Substitutions in a helical minibinder modelled against a pseudouridine synthase

A loop phenylalanine, flanked by lysine- and arginine-rich patches, marked the binding site on the target, a pseudouridine synthase from Aquificota. All structures and binding effects described here, however plausible, were computed and not measured.

Target sequence: MERLNKYIAKSGICSRRKADELILEGKVKVNGKTVKNLGLKIDPKKDVVEVEGKIVKPTEKKIYLAIYKPVGYLSAVGKDRFGRKTLTDFLNELKIPYKLFPVGRLDYNSEGLLILTNDGEFANKVAHPRNEIKKVYKVKVAGEVSQETLKKMEEGTILEDGFFKPDKIKMLKREEDGTWLLVEIHSGKKRIIRRFMDSFGHRVKRLIRVKIGSIDIGNLKPFDYRYLSEKEIRSILDEKRDSFKQR

Starting binder: DEEEREEFYEELAEELEEIYEEAYGDDADDEEDRREIERLIEIFAFLILENNYGAADDIDDPEERRRAREEAKADTLSREELREDFLAFLRAQ

Here is the predicted structure of the unmutated complex.
């Protein structure tokens, strides 16, 4: 349920204060009936609101994009003072006309899955620390990671800002110039995977986020985007909070 | 550093409250509307903090990182685009 004056203001025709004046003047109808009751609440999905004989609707729809953020873009909106590319540049280059903001961040030198939206409730559920949304990364590190080292990684270690242990870690493959690992975390601490790998002597060469909660990067390539499905959106909006992980 | 982050958040939240008051006038009469406005300000301020202030976390040099943070704070709080961005955010909710 939403207050009638807020609904009218969201259509962009007037302020909430002006909407109240129009209501008192008898110029507003809800479902064909004139209303003069300030503070009236309506169902934005079912009710039809008319102002001065014209149906009014909110001017913005909720948008949810999954993007593959390439390396070399800041997870920020607006212009960077040092000329680095931002998500505003990304959206402009793809001709996406919506004013969106990122949910979470990827480092400048990281790549992969990033969600963009204008839905504050969705963003809050993904970004709020108490929700502890799990994230999965593919990580290429320098050198060969021995089984002994992998075991120690599974146990965790003390970093400068406290103890850290990944939720899951496993080897994907060894290459001549590095080792690929799959790492699942729920921590949002800054550069946590890079710092963790450095503590074992294995510098991160490539870091790709491939999953946020149930949202998988899928077949996206660098600079690709797609809309989230309704199932993916509901998986975030309906997700239960785990109170024992509250910090 | 964390003190500076919290200070920026508080200043940003105050600015967003002023933008809201200027655009809409009175606060909502009931407690539910007031709580919703406070939550939306908190969400938007958090996203701005992460997007603009937090972007400096990618900078390896500590002095450059600190300068980038200070400049991001000043640019964000002085931008007329902050008003437009926040009002667009509110309309989408």
């Amino acid at each position: 349920m939403e207050r009638l004056n807020k609904y009218i203001a969201k259509s962009g025709i007037c302020s909430r204060r002006k909407a109240d004046e129009l209501i008192l003047e008898g110029k507003v109808k809800v479902n064909g009936k004139t209303v003069k009751n300030l503070g009236l609440k309506i169902d934005p999905k079912k009710d039809v609101v008319e102002v001065e004989g014209k149906i009014v609707k909110p001017t913005e729809k909720k948008i949810y994009l999954a993007i593959y953020k390439p390396v070399g873009y800041l997870s920020a909106v607006g212009k960077d003072r040092f000329g680095r590319k931002t998500l505003t540049d990304f959206l402009n280059e793809l001709k996406i006309p919506y004013k969106l903001f990122p949910v979470g961040r990827l480092d400048y030198n990281s790549e992969g899955l990033l969600i963009l939206t204008n839905d504050g409730e969705f963003a809050n559920k993904v970004a709020h620390p108490r929700n502890e949304i799990k994230k999965v990364y593919k990580v290429k590190v320098a050198g060969e990671v021995s089984q002994e080292t992998l075991k120690k990684m599974e146990e965790g270690t003390i970093l400068e800002d406290g103890f850290f242990k990944p939720d899951k870690i496993k080897m994907l493959k060894r290459e001549e110039d590095g080792t690929w690992l799959l790492v699942e975390i729920h921590s949002g601490k800054k550069r946590i995977i890079r710092r963790f790998m450095d503590s074992f002597g294995h510098r991160v060469k490539r870091l790709i986020r491939v999953k946020i909660g149930s949202i998988d990067i899928g077949n996206l390539k660098p600079f690709d985007y797609r809309y989230l499905s309704e199932k993916e959106i509901r998986s975030i909006l309906d997700e239960k909070r785990d109170s024992f992980k509250q910090r | 550093d964390e003190e500076e982050r919290e200070e920026f958040y508080e200043e940003l939240a105050e600015e967003l409250e002023e933008i809201y008051e200027e655009a809409y006038g009175d606060d909502a009469d009931d407690e539910e509307d007031r709580r919703e406005i406070e939550r939306l300000i908190e969400i938007f301020a958090f996203l701005i903090l992460e997007n603009n202030y937090g972007a400096a976390d990618d900078i390896d040099d500590p002095e450059e990182r600190r300068r980038a943070r200070e400049e991001a704070k000043a640019d964000t709080l002085s931008r007329e685009e902050l008003r437009e961005d926040f009002l667009a955010f509110l309309r989408a909710q």

The binder had 93 residues and four helices, with helix 2 lying against target F101. Each mutant was built from and compared with the reference, the best design up to that point, and its substitutions were discarded unless stated otherwise.

By the model's reckoning, Y20W/I59E/Q93L was a far weaker binder than the starting design, and it had no reliable pose. Binder Y20 had only grazed target R16, whereas I59 had packed on target R84. The terminal Q93 had hydrogen-bonded to target K10 and to the backbone of target N118 and G120. Leucine has no side-chain amide for such bonds, a possible cause that could not be separated from the others.

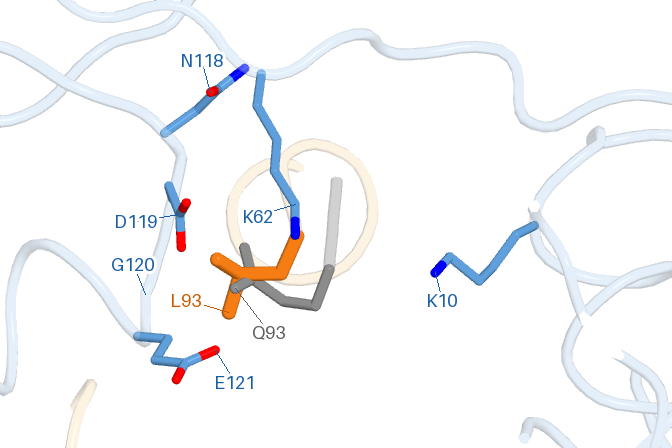
Q93L laid onto the earlier pose near target K10, N118 and G120, with the old side chain gray, the new one orange and target residues blue. Throughout, dashed lines are the polar contacts of just the one model drawn; some don't hold up in repeat predictions, and the text doesn't count them.

Predicted binding after L47N/A55V was weaker, and the mutant could not be placed with confidence. Both positions lay in helix 2, where L47 had packed on target F101 and A123, and A55 had made little contact. A small polar asparagine probably suited that nonpolar patch poorly, although valine's low helix propensity may also have counted.

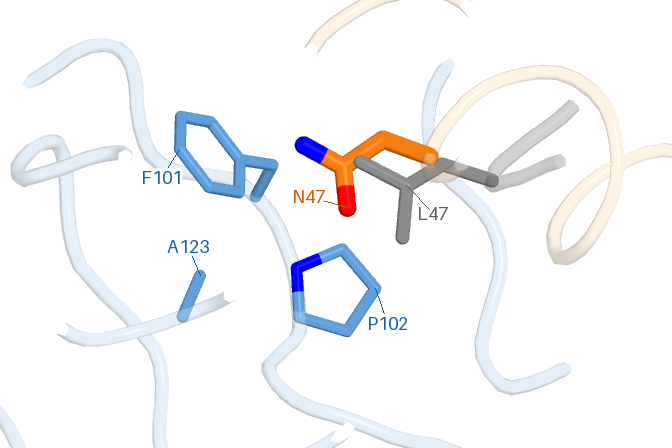
L47N beside target F101, P102 and A123.

Carrying G25E/R91N, the binder was essentially unchanged in predicted binding. Loop residue E25 found no steady partner, and N91 in helix 4 only brushed target K10 and E60, much as the arginine had. Salt bridges from binder D33 and D57 disappeared while one formed between binder D75 and target R81, perhaps in partial compensation.

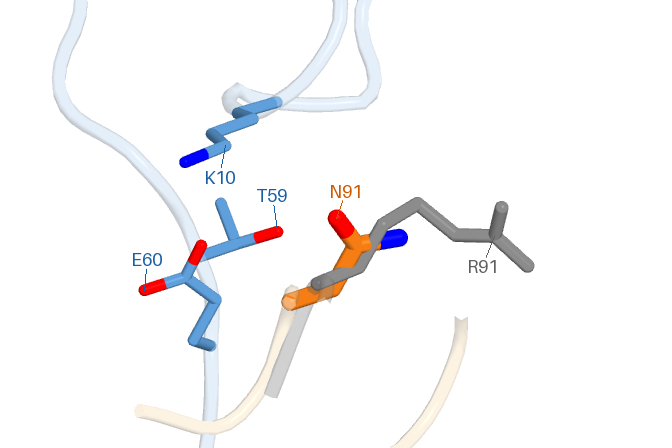
R91N near target K10, T59 and E60.

The model rated F46E/N51R/A92L a far weaker binder and gave it no dependable pose. Binder F46 and N51 in helix 2 had rested on target A127 and P102, respectively, and A92 in helix 4 on target N118. Placing a charge against alanine, or crowding either small residue's site, could have been responsible.

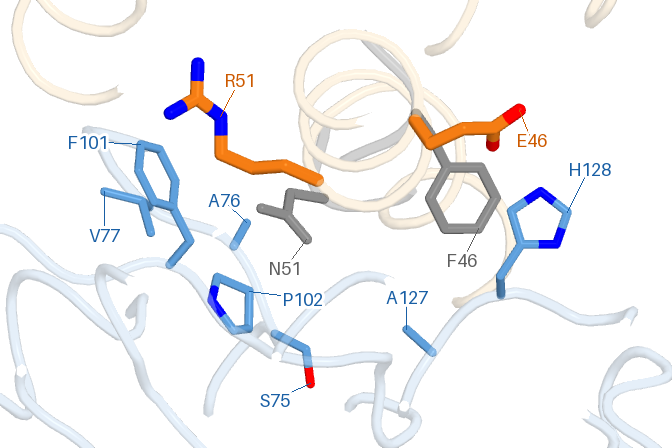
N51R and F46E with target V77, F101, P102, A127 and H128.

Binding after A55R/A88S was predicted to be stronger, and this mutant became the reference. Where alanine had scarcely reached the target, R55 hydrogen-bonded to the backbone of target V77 and formed a salt bridge with target D80. The pose shifted, and binder N51 left target P102 to bond with the V77 backbone as well. S88 in helix 4 remained marginal, so arginine's reach and hydrogen-bond donors were the likelier, though unproven, source of the gain.

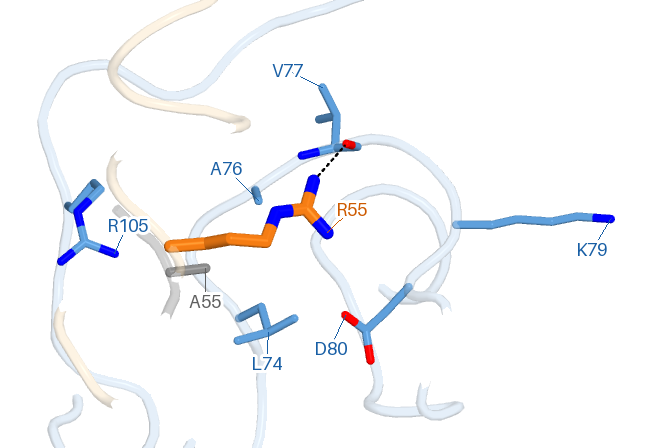
A55R with target V77, K79 and D80.

With R55Y/Q93M, the binder was severely impaired in predicted binding, and its placement was uncertain. Tyrosine removed the charge that had paired with target D80, and methionine removed the amide that had bonded to the backbone of target N118 and G120. Either loss might have contributed.

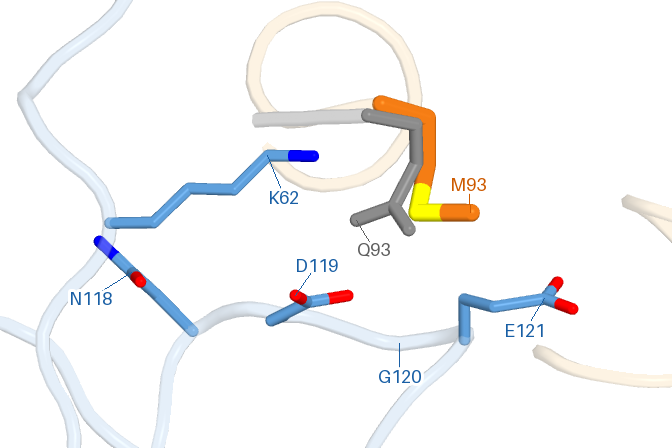
Q93M near target N118, D119 and G120.

By the model's estimate, Y24L/D75E/Q93W was a far weaker binder, without a trustworthy pose. Y24 in helix 1 had lacked a steady contact, and D75E in helix 3 preserved the charge that had paired with target R81. Suspicion therefore fell mainly on exchanging the terminal glutamine's backbone-binding amide for a bulky ring.

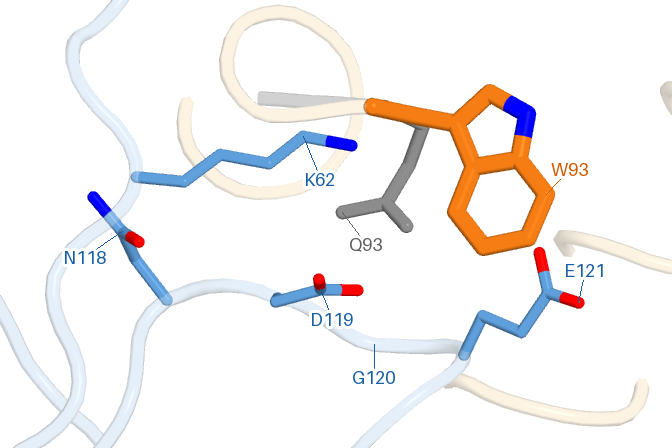
Q93W near target K62, N118 and G120.

Computed binding after Y24Q/E42Q was about the same. Binder Q24 gained packing on target S15, while Q42 in helix 2 gave up a salt bridge to target R130. In the shifted pose, binder D30 and D33 paired with target R3, and D33 also with R16, but binder R55 lost target D80. These gains and losses may have cancelled.

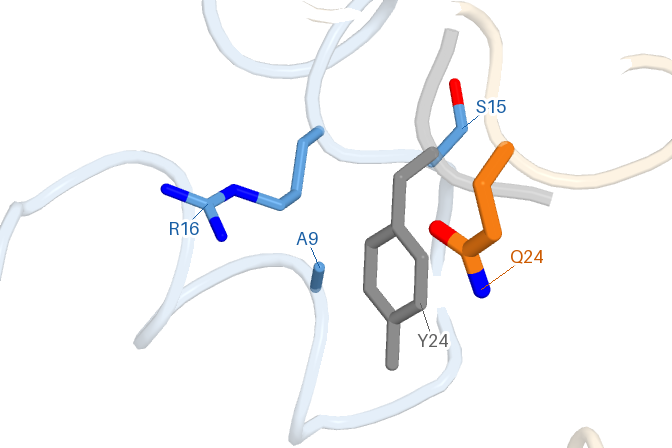
Y24Q with target A9, S15 and R16.

Bearing I43Q/E50T, the binder was impaired in predicted binding. In helix 2, I43 had packed on target G120 and N124, and glutamine retained only G120. T50 packed on target G104 but lacked the charge that glutamate had held near target R105, and the bridge from binder R55 to target D80 was lost. A nonpolar side chain plausibly covered the flat surface at G120 better.

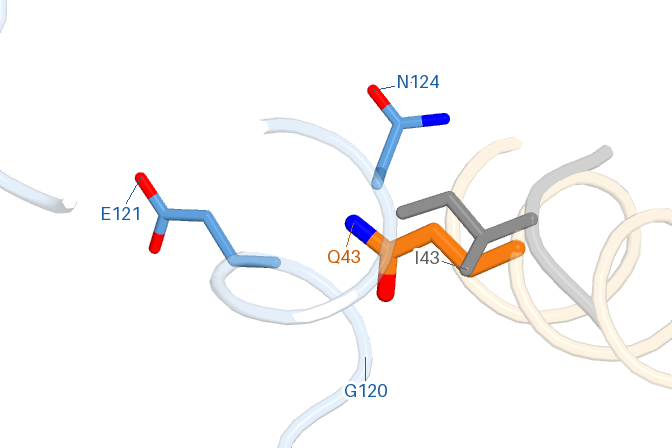
I43Q with target G120, E121 and N124.

As modelled, D33N/E42K was a weaker binder than the reference, and its pose moved. Position 33 in helix 2 had no steady contact before or after, whereas K42 lost glutamate's salt bridge to target R130. Because the earlier mutant containing E42Q had tolerated that loss, a better explanation may have been the added positive charge facing a basic site.

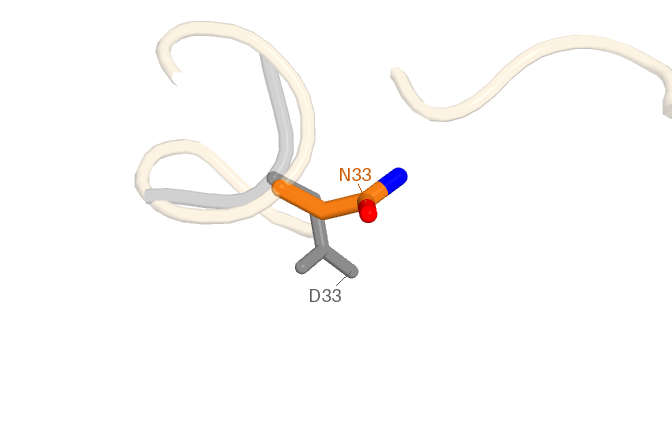
D33N, with the old binder laid onto the new pose and no target residue close enough to draw.

Predicted binding after D58R/A92N was far weaker. Binder loop residue D58 had hydrogen-bonded to the backbone of target Y108, despite lying near the like charge of target D107. Arginine packed on target R84 and Y108 but lost that bond, and N92 made only glancing contacts. The pose shifted, breaking links from binder G54 and R55 to target R105 and D80. A short hydrogen-bond acceptor seemed to suit position 58 better than a long cation.

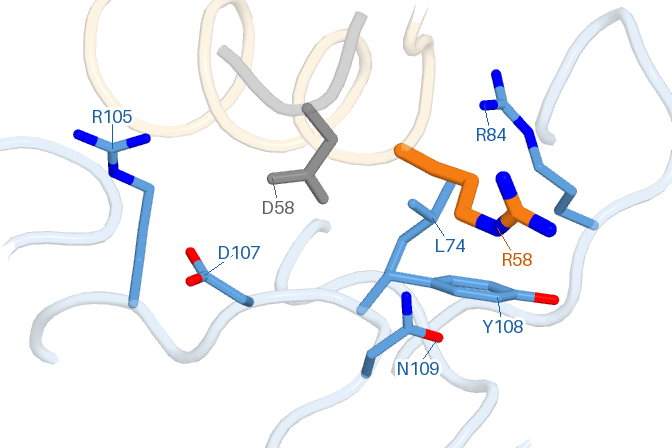
D58R with target R84, R105, D107 and Y108.

Carrying D33L/D75Q, the binder was predicted to be impaired. Position 33 again had no steady partner, while Q75 lost the salt bridge to target R81, and binder R55 parted from target D80 as the pose moved. The removal of negative charge may again have reduced attraction to the basic surface.

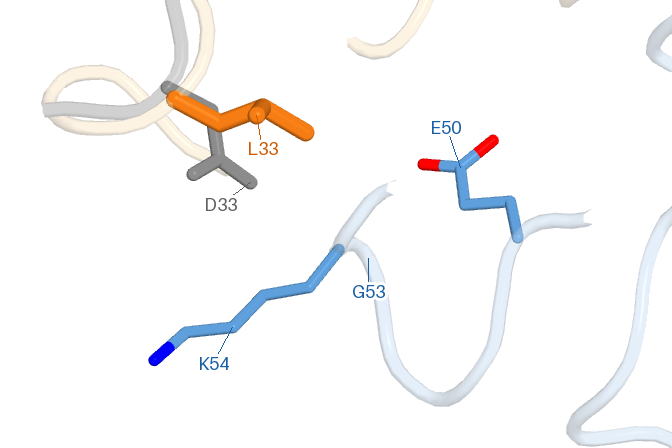
D33L near target E50, G53 and K54, with the old binder laid onto the new pose.

By the model's reckoning, Y24V/F46H/A92Q was about as good a binder as the reference. In a shifted pose, H46 only brushed target H128, where phenylalanine had packed on target A127, H128 and P129. Binder V24 gained packing on target I55, and the backbone of Q92 bonded to target K62, possibly offsetting the loss.

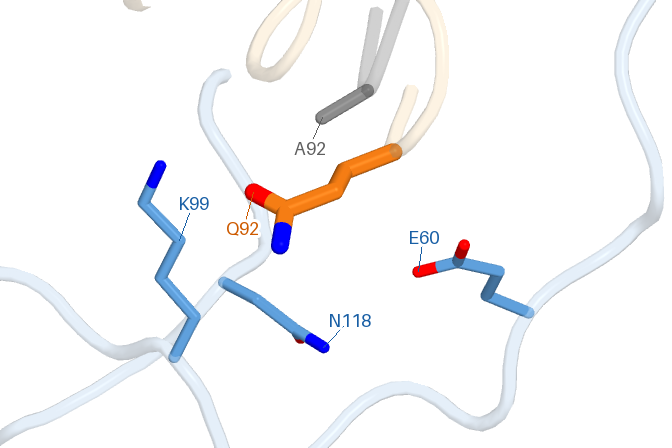
A92Q near target E60, K99 and N118.

Binding after E42Q/D57E was computed to be weaker. Binder loop residue D57 had bridged to target R105 and K190, but the longer glutamate kept only K190. Q42 again lost target R130, and the displaced pose separated binder R55 from target D80 and brought binder R65 near K190, a like charge. E42Q had been tolerated alongside Y24Q, which pointed tentatively to side-chain length at position 57.

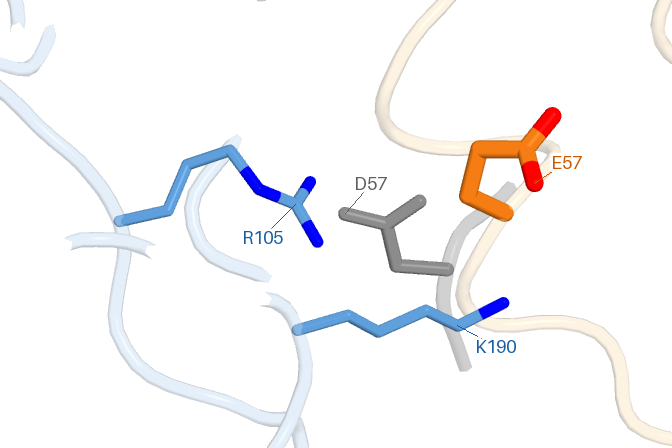
D57E with target R105 and K190.

With E22Y/D26H/L47Y, the binder was effectively unchanged in predicted binding. Positions 22 and 26, in helix 1 and the following loop, stayed out of steady contact. Y47 kept leucine's packing on target F101 and also reached target V77, suggesting that this patch could accept an aromatic ring.

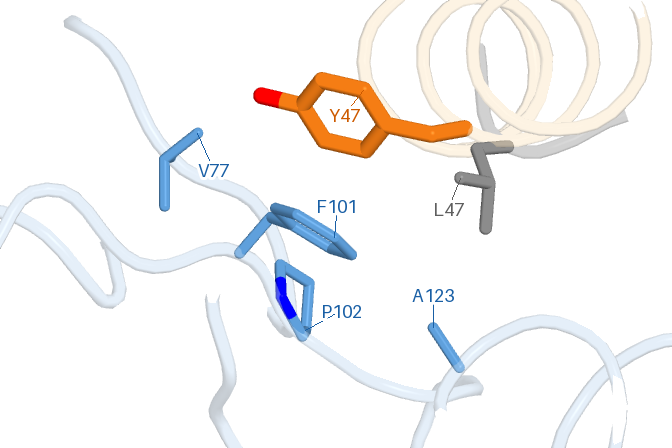
L47Y with target V77, F101, P102 and A123.

The model rated R39H/Y53E/R67Q a stronger binder, and it became the reference. In helix 2, H39 hydrogen-bonded to target E121, which arginine had only grazed, and E53 lay loosely near target R105. In helix 3, Q67 gained a hydrogen bond to target R81. The pose shifted, pairing binder D30 and D33 with the target's R3/R16 patch while dissolving links from binder G54 and D57 to target R105 and from R55 to target D80. Each substitution made the binder more negative, which may have helped alongside the new bonds.

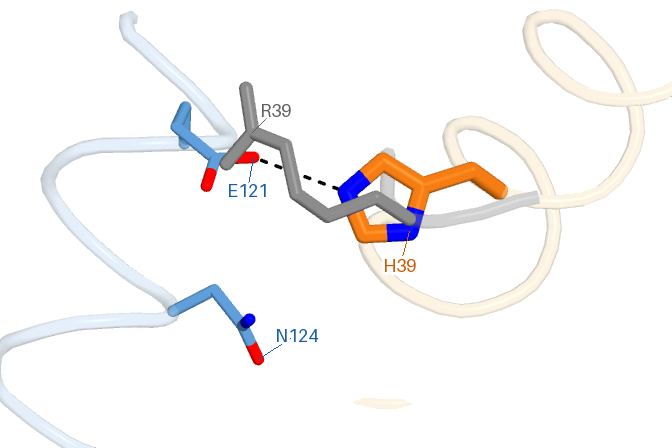
R39H with target E121 and N124.

Predicted binding after E17L/E70R was weaker. Neither position, in helices 1 and 3, touched the target steadily before or after. Packing changed elsewhere, including the loss of binder F44 from target F101 and of L47 from target A123, but the contacts gave no clear explanation. The loss of acidic residues was one possibility.

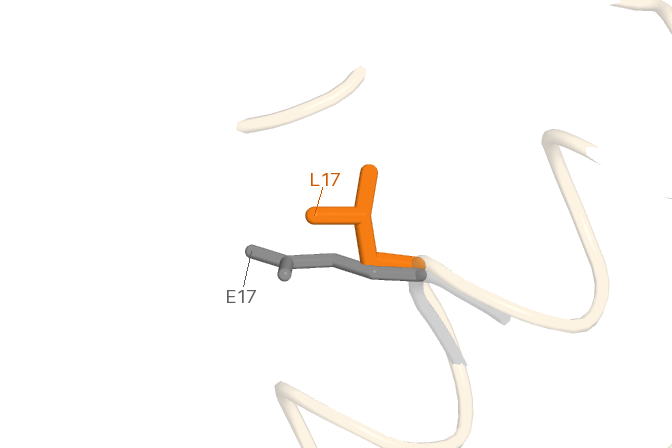
E17L, with the old binder laid onto the new pose and no target residue close enough to draw.

The best design overall combined A55R/A88S with R39H/Y53E/R67Q. It was predicted to bind far better than the starting design, with a confidently modelled interface.

Final binder: DEEEREEFYEELAEELEEIYEEAYGDDADDEEDRREIEHLIEIFAFLILENNEGRADDIDDPEERRQAREEAKADTLSREELREDFLSFLRAQ

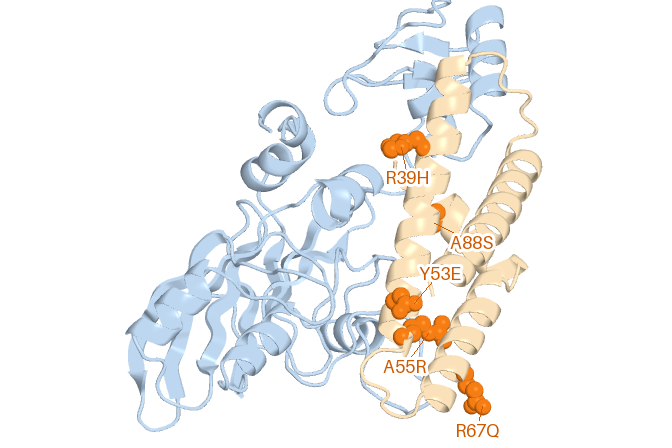
The final complex, with the target pale blue, the binder pale orange and side chains that differ from the start as orange spheres.

Taken together, the predictions favored a nonpolar face on helix 2, with binder F44, L47 and I48 on target F101, I43 on target G120 and N124, and F46 on target A127 to P129. Mutants containing Y47 or H46 held their ground, whereas those containing Q43, N47 or E46 did not. Around this face, the predictions favored hydrogen-bonding side chains: binder H39 toward target E121, N51 and R55 toward the backbone of the target's V77–K79 loop, Q67 toward target R81, and Q93 toward the backbone of target N118 and G120. The bridge from binder R55 to target D80 appeared dispensable.

The model also favored acidic residues facing the basic rim, including binder D30, D33 and E36 toward target R3, K6 and R16, E50 toward target R105, and E71 toward target R81, with short aspartates at binder positions 57 and 58 beside target Y108. The changes to avoid were hydrophobic replacements for Q93, small polar or charged residues on the nonpolar face and, in most mutants, a more positive net charge. Because substitutions were always tested in combination, each of these preferences remained an inference.